# A nanobody against the helix and strand surface of YgiN

The surface that this nanobody came to cover lies where a helical stretch of the target runs beside a β-strand, with a loop close by. The target is YgiN, a probable quinol monooxygenase from Escherichia coli.

Target sequence: MLTVIAEIRTRPGQHHRQAVLDQFAKIVPTVLKEEGCHGYAPMVDCAAGVSFQSMAPDSIVMIEQWESIAHLEAHLQTPHMKAYSEAVKGDVLEMNIRILQPGI

Starting nanobody: EVQLVESGGGLVQPGGSLRLSCAASGFTVRDYYMYWVRQAPGKGLEWVSEIKPYSDTTKYADSVEGRFTISRDNAKNTLYLQMNSLRPEDTAVYYCAKGWFDVDLGKGKIDSRGQGTLVTVSS

Structure prediction before any mutation:
Amino acid sequence: MLTVIAEIRTRPGQHHRQAVLDQFAKIVPTVLKEEGCHGYAPMVDCAAGVSFQSMAPDSIVMIEQWESIAHLEAHLQTPHMKAYSEAVKGDVLEMNIRILQPGI
Amino acid sequence: EVQLVESGGGLVQPGGSLRLSCAASGFTVRDYYMYWVRQAPGKGLEWVSEIKPYSDTTKYADSVEGRFTISRDNAKNTLYLQMNSLRPEDTAVYYCAKGWFDVDLGKGKIDSRGQGTLVTVSS
């Protein structure tokens, strides 16, 4: 079981992040039905009001669970992920992806 | 609408310095991946340097690392390449280029470039 953390940085301006979130809302139900998907959640900063929180208002953090690298690679080739990529082309500035396993 | 106009090229002796400028219009240089690329006579395009949007993060080809510096002035909407310790093999037409993040490739991709400015390094 792999955990994927993907930070997606969006262009500044309130509509760019929302446009990417709207595209995720279209595909999340489909992704959750994919073979080997055990979690797929777009996340944004919570307004927790604590001093130790770092905030990134033009950022989405994906929290994903995949059974294997092969399942993750197959996911990236699906028609709904290709449609997502085309739709967010003008909104996304950068992605930083970490593929994680349990440390203990 | 998108325009990139390079300037500052010329003839310089080996070991000399030049500063290239790229005046941009139709877009804001801060918002995009910006590049310098070059083409020696009869050769293909060679990537030289990159600066990321909204960031001071830069990258350089091994052949120019430590000698060239990319920078931008967001107030003037202008990209720069400071070239020091120039060598004859740096002779090329230098192009300023604009790119954006390609989600499928997971990296920046060039979509526009200027007409170029010639740099000749010769004794």
């Amino acid at each position: 079981m792999l955990t994927v953390i993907a930070e997606i940085r969006t262009r500044p301006g309130q509509h760019h992040r929302q446009a990417v979130l709207d595209q995720f809302a279209k595909i999340v139900p489909t992704v959750l039905k994919e073979e080997g998907c055990h979690g797929y959640a777009p996340m944004v900063d919570c307004a927790a009001g604590v001093s130790f929180q770092s905030m990134a208002p033009d950022s989405i953090v994906m929290i994903e669970q995949w059974e294997s690298i092969a399942h993750l690679e197959a996911h990236l080739q699906t028609p709904h992920m290709k449609a997502y990529s085309e739709a967010v082309k003008g909104d996304v500035l950068e992605m930083n992806i970490r593929i994680l396993q349990p440390g203990i | 609408e998108v325009q990139l106009v390079e300037s500052g090229g010329g003839l310089v002796q080996p070991g000399g310095s030049l500063r290239l400028s790229c005046a941009a219009s139709g877009f804001t240089v801060r918002d995009y991946y910006m590049y310098w690329v070059r083409q020696a006579p009869g050769k293909g395009l060679e990537w030289v340097s990159e600066i990321k949007p909204y960031s001071d993060t830069t990258k350089y080809a091994d052949s120019v690392e430590g000698r060239f510096t990319i920078s931008r002035d967001n107030a003037k909407n202008t990209l720069y390449l400071q070239m020091n310790s120039l060598r004859p093999e740096d002779t090329a037409v230098y192009y300023c280029a604009k790119g954006w993040f390609d989600v499928d490739l997971g990296k920046g991709k060039i979509d526009s470039r200027g007409q170029g400015t010639l740099v000749t390094v010769s004794s």

All structures and binding effects described here were computed, not measured. Residues are numbered sequentially along each chain, without an antibody numbering scheme, and CDR1 to CDR3 are the nanobody's binding loops.

## Aromatic residues across the binding loops

The first variant made the change F101M in CDR3, replacing a ring with a flexible chain. F101 had no assignable partners, because the starting design could not be placed reliably on YgiN. With F101M in place, the target was predicted to be engaged as poorly as before, and the placement stayed uncertain.

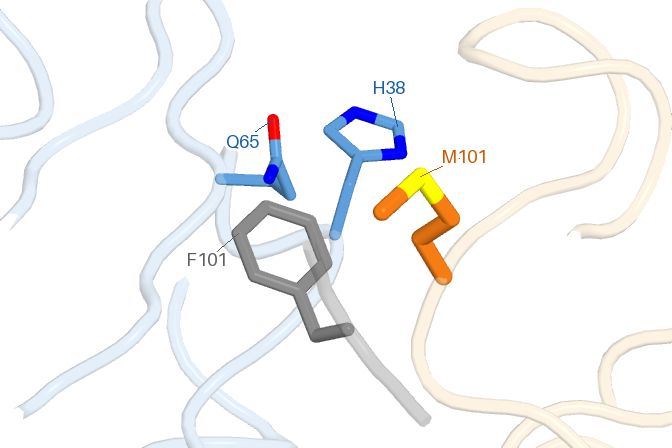
F101M near target H38 and Q65, with the old binder laid onto the new pose; in close-ups the old side chain is gray, the new one orange and target residues blue. The close-ups each come from a single predicted structure, whose polar contacts are dashed; the text counts only contacts that most of the models share.

The next variant combined P53L in CDR2 with W100D in CDR3, again at positions without known partners. For this pair, the model expected binding to hold at the same poor level. No trustworthy pose emerged to interpret.

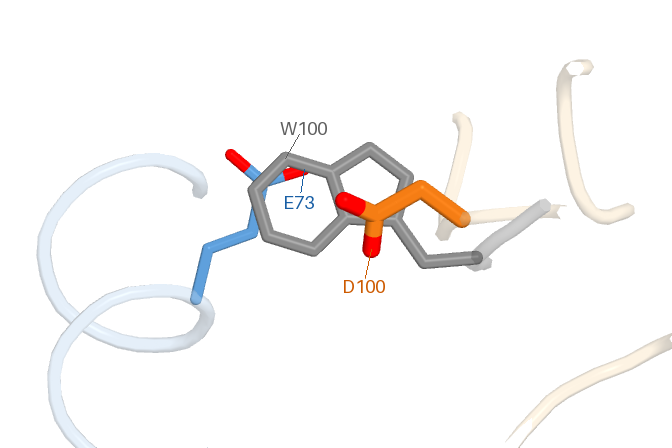
W100D near target E73, with the old binder laid onto the new pose.

Y33F removed a hydroxyl from a CDR1 tyrosine whose contacts were also unknown. In the computational screen, it was predicted to leave binding unchanged. The binder still had no settled site, so this said little about the hydroxyl's value.

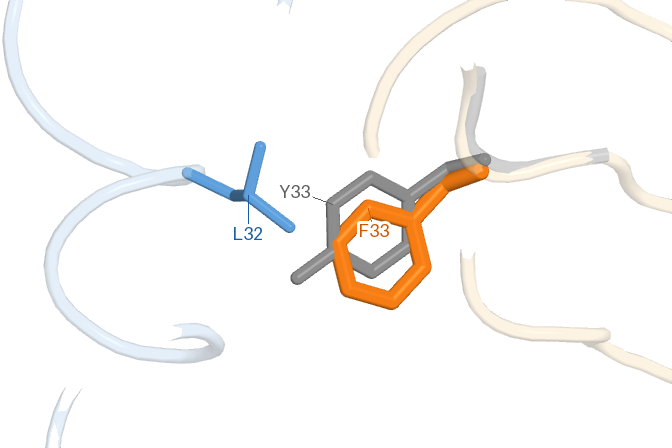
Y33F near target L32, with the old binder laid onto the new pose.

Y54I exchanged a similarly unplaced CDR2 ring for a branched aliphatic chain. Were it adopted, the target would be held just as weakly, according to the model. The pose remained unresolved, and the starting sequence was still the best design so far.

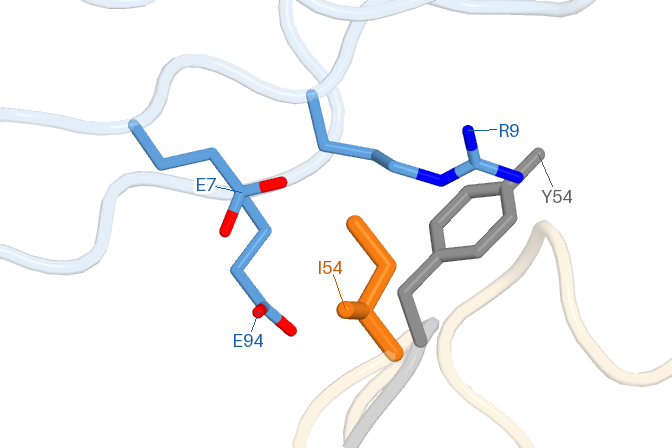
Y54I near target E7, R9 and E94, with the old binder laid onto the new pose.

## CDR3 and the target's helices

D104I and G106N removed a negative charge from CDR3 and replaced a flexible glycine, neither of which had a defined contact. For predicted binding, the pair was highly beneficial, and both changes were carried forward. The binder now took a definite pose, with I104 against the target's helical residues L76, M81 and S85, and N106 against its strand residues M95 and I97. Burying aspartate beside leucine and methionine is costly, so isoleucine plausibly suited this patch better. Losing glycine may also have steadied the loop, and the two contributions could not be separated.

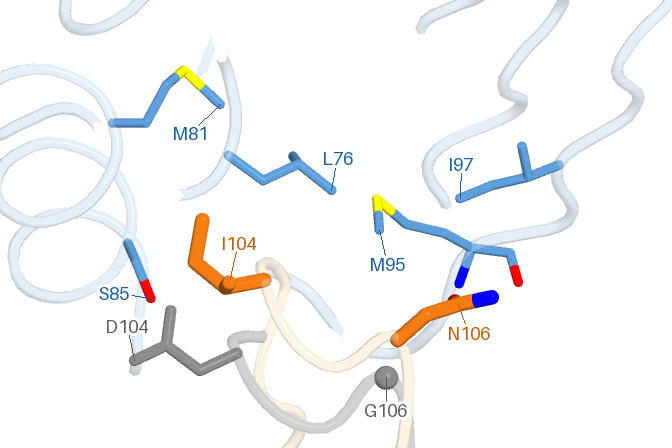
D104I and G106N with target L76, M81, S85, M95 and I97.

W100Y shrank the CDR3 ring that rested on target K89. With tyrosine in place, the target was predicted to be engaged better than by the best design so far, and the change was kept. Y100 also lay against K89. Either ring can cover a lysine's hydrocarbon stem, and the contacts did not explain the gain.

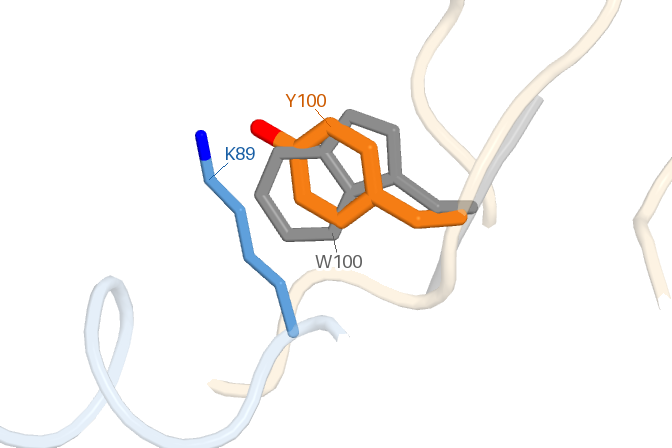
W100Y with target K89.

## The strand and the neighbouring hydrophobic patch

K52N shortened and neutralised the CDR2 residue that formed a salt bridge with target E94. For this change, the model expected binding to fall sharply. N52 made a hydrogen bond to E94 instead. Binder P53 also left target L93, while binder Y54 moved from target P12 to touch and hydrogen-bond with R9. The lost charge pair and the rearrangement of CDR2 may together have caused the drop.

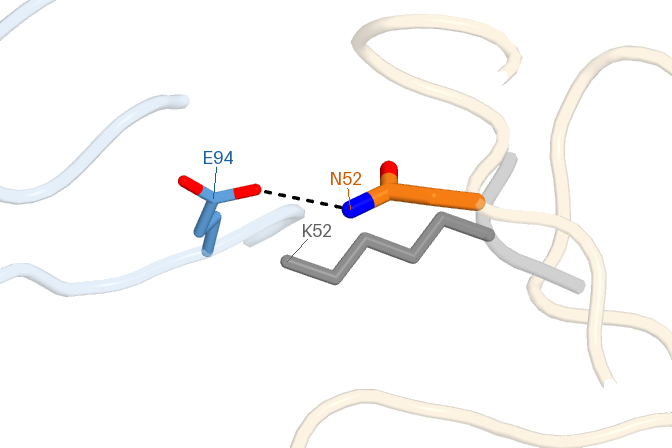
K52N with target E94.

I104V trimmed a carbon from the side chain touching target L76, M81 and S85. Were valine adopted, the target would be held more weakly, the model indicated. V104 reached L76 and S85 but not M81, and binder V103 lost contact with target M95. A new hydrogen bond from binder D102 to target S85 apparently did not make up for an underfilled patch.

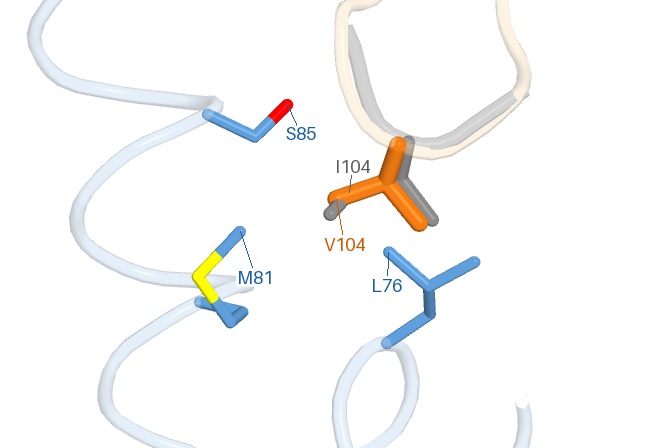
I104V with target L76, M81 and S85.

K52M and V103R altered both the partner of target E94 and a valine nestled among target Y84, S85, V88, V92 and M95. For modelled binding, the combination was very harmful. The binder could no longer be placed reliably. Methionine cannot form a salt bridge, and arginine brings bulk and charge to a largely nonpolar site, so either change could have been responsible.

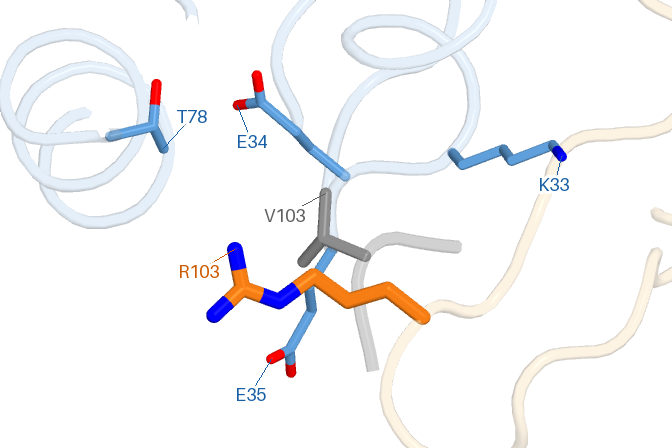
V103R near target K33, E34, E35 and T78, with the old binder laid onto the new pose.

## Backbone contacts and side-chain packing

D31Q and Y33K came together in CDR1. The backbone of D31 had hydrogen-bonded to target R11, and Y33 to the backbone of target L93. In the screen, the pair was predicted to weaken binding slightly. Q31 kept its backbone bond, but K33 found no stable partner. Binder K52 lost its salt bridge to E94, and binder V103 its contact with M95. The new lysine may have disturbed K52, although the small penalty suggested that the salt bridge alone did not account for the large effect of K52N.

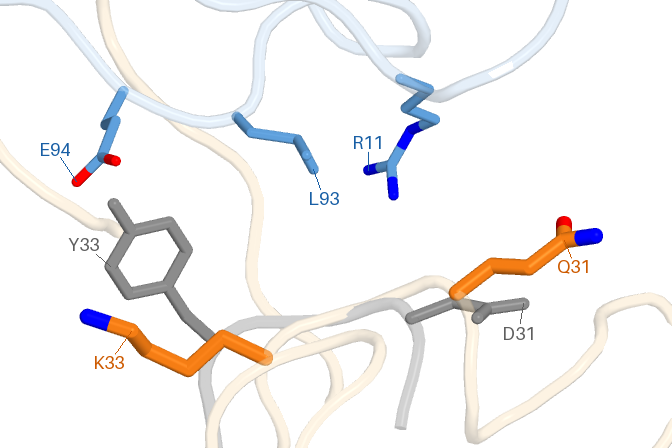
D31Q and Y33K with target R11, L93 and E94.

V103I and I104L reshaped adjacent CDR3 residues, the first touching target Y84, S85, V88, V92 and M95, the second L76, M81 and S85. With both in place, the target was predicted to be engaged about as well as by the best design so far, and the pair was not kept. I103 lost V88 and M95, L104 added K82, and binder N106 came away from target M95 and I97. Gains and losses in packing may have roughly cancelled.

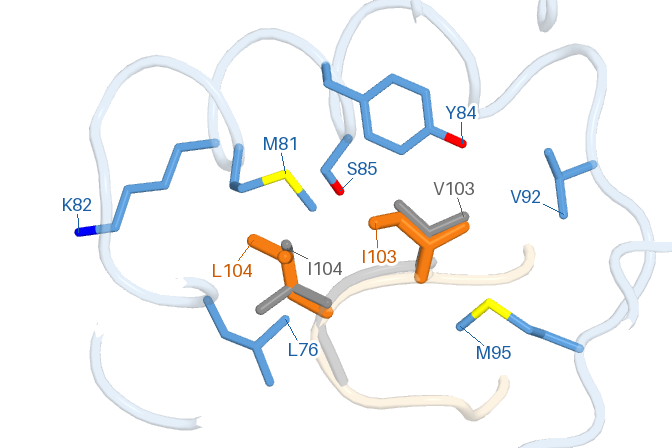
V103I and I104L with target L76, M81, K82, Y84, S85, V92 and M95.

P53F put an aromatic ring in place of the CDR2 proline lying against target L93. Here the model expected binding to fall. F53 touched both L93 and E94, but binder Y33 lost its hydrogen bond to the L93 backbone. The compact, rigid proline may have positioned its neighbours better.

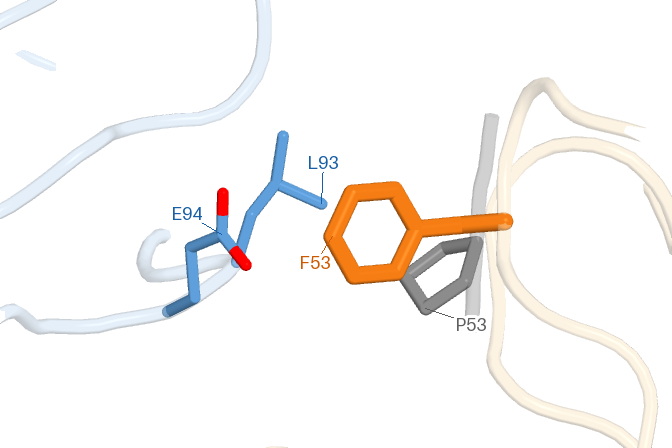
P53F with target L93 and E94.

## Around the target's basic side chains

D31E lengthened the residue whose backbone bonded to target R11, while I104L changed the branching of the one touching target L76, M81 and S85. For predicted binding, this pair was slightly beneficial, and both changes were carried forward. E31 retained the backbone bond, and L104 met M81, K82 and S85 but not L76. Glutamate might sit more favourably near the arginine, or leucine might fit the helix better, but neither change was tested alone.

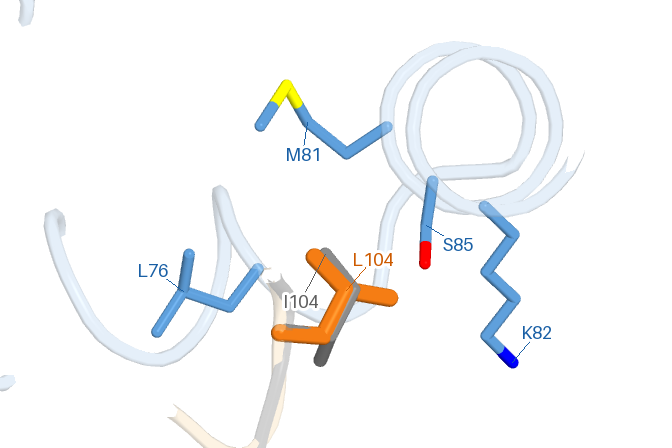
I104L with target L76, M81, K82 and S85.

Y100F removed the hydroxyl from the ring resting on target K89. The screen predicted essentially unchanged binding, so tyrosine stayed. F100 kept the same contact, suggesting that the ring mattered more than its hydroxyl.

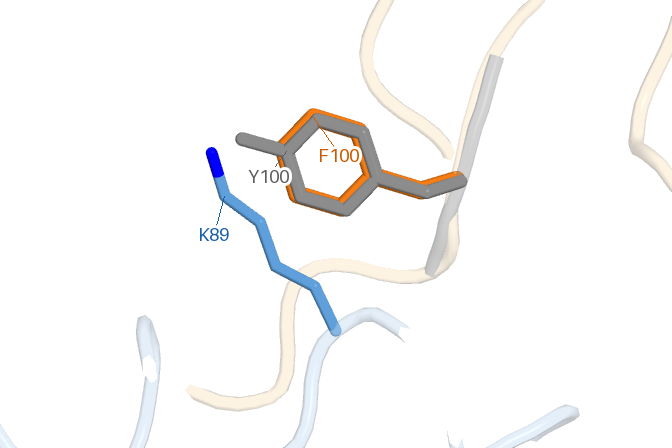
Y100F with target K89.

L104F enlarged the residue against target M81, K82 and S85, and K107R replaced a CDR3 lysine with no lasting target contact. Were these adopted, the model indicated, the target would be held far more weakly. F104 added L76, while R107 found no steady partner. Binder V103 lost target Y84, and binder N106 lost M95 and I97. The rigid ring may have wedged neighbouring CDR3 residues away from the surface, though an effect of R107 could not be excluded.

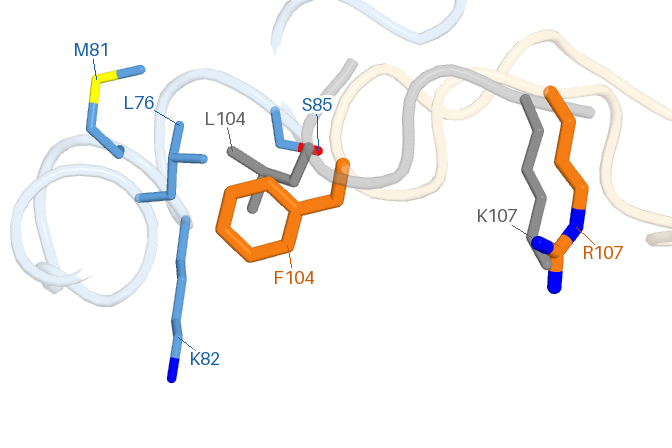
L104F and K107R with target L76, M81, K82 and S85.

## The interface as a whole

The best design overall carried D31E, W100Y, D104L and G106N. It was predicted to bind far better than the start, with moderate confidence in the modelled interface.

Final nanobody: EVQLVESGGGLVQPGGSLRLSCAASGFTVREYYMYWVRQAPGKGLEWVSEIKPYSDTTKYADSVEGRFTISRDNAKNTLYLQMNSLRPEDTAVYYCAKGYFDVLLNKGKIDSRGQGTLVTVSS

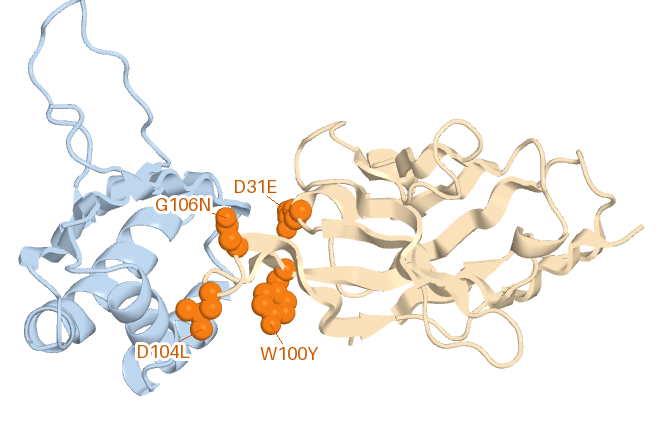
The final complex, with the target pale blue, the binder pale orange and side chains that differ from the start as orange spheres.

The predictions favour a binder that lays nonpolar CDR3 side chains across YgiN's helices and strand. In the final model, binder F101 lay along target V92 to M95, V103 sat between helix and strand, and N106 touched M95 and I97. Position 104 appears to need leucine or isoleucine: valine fell short, and variants with aspartate or phenylalanine fared much worse, though each comparison involved a second change. A small branched side chain suits position 103, and tyrosine or phenylalanine suits position 100, against target K89.

In the other loops, the predictions favour lysine at 52 opposite target E94 and proline at 53 against target L93. These were supported by binder Y33 bonding to the L93 backbone, Y54 resting on target P12 and L93, and the backbone at 31 bonding to target R11. They argue against neutralising position 52, putting charge into the hydrophobic patch, or placing bulky rings at 53 or 104, where added contacts came with losses among the neighbours.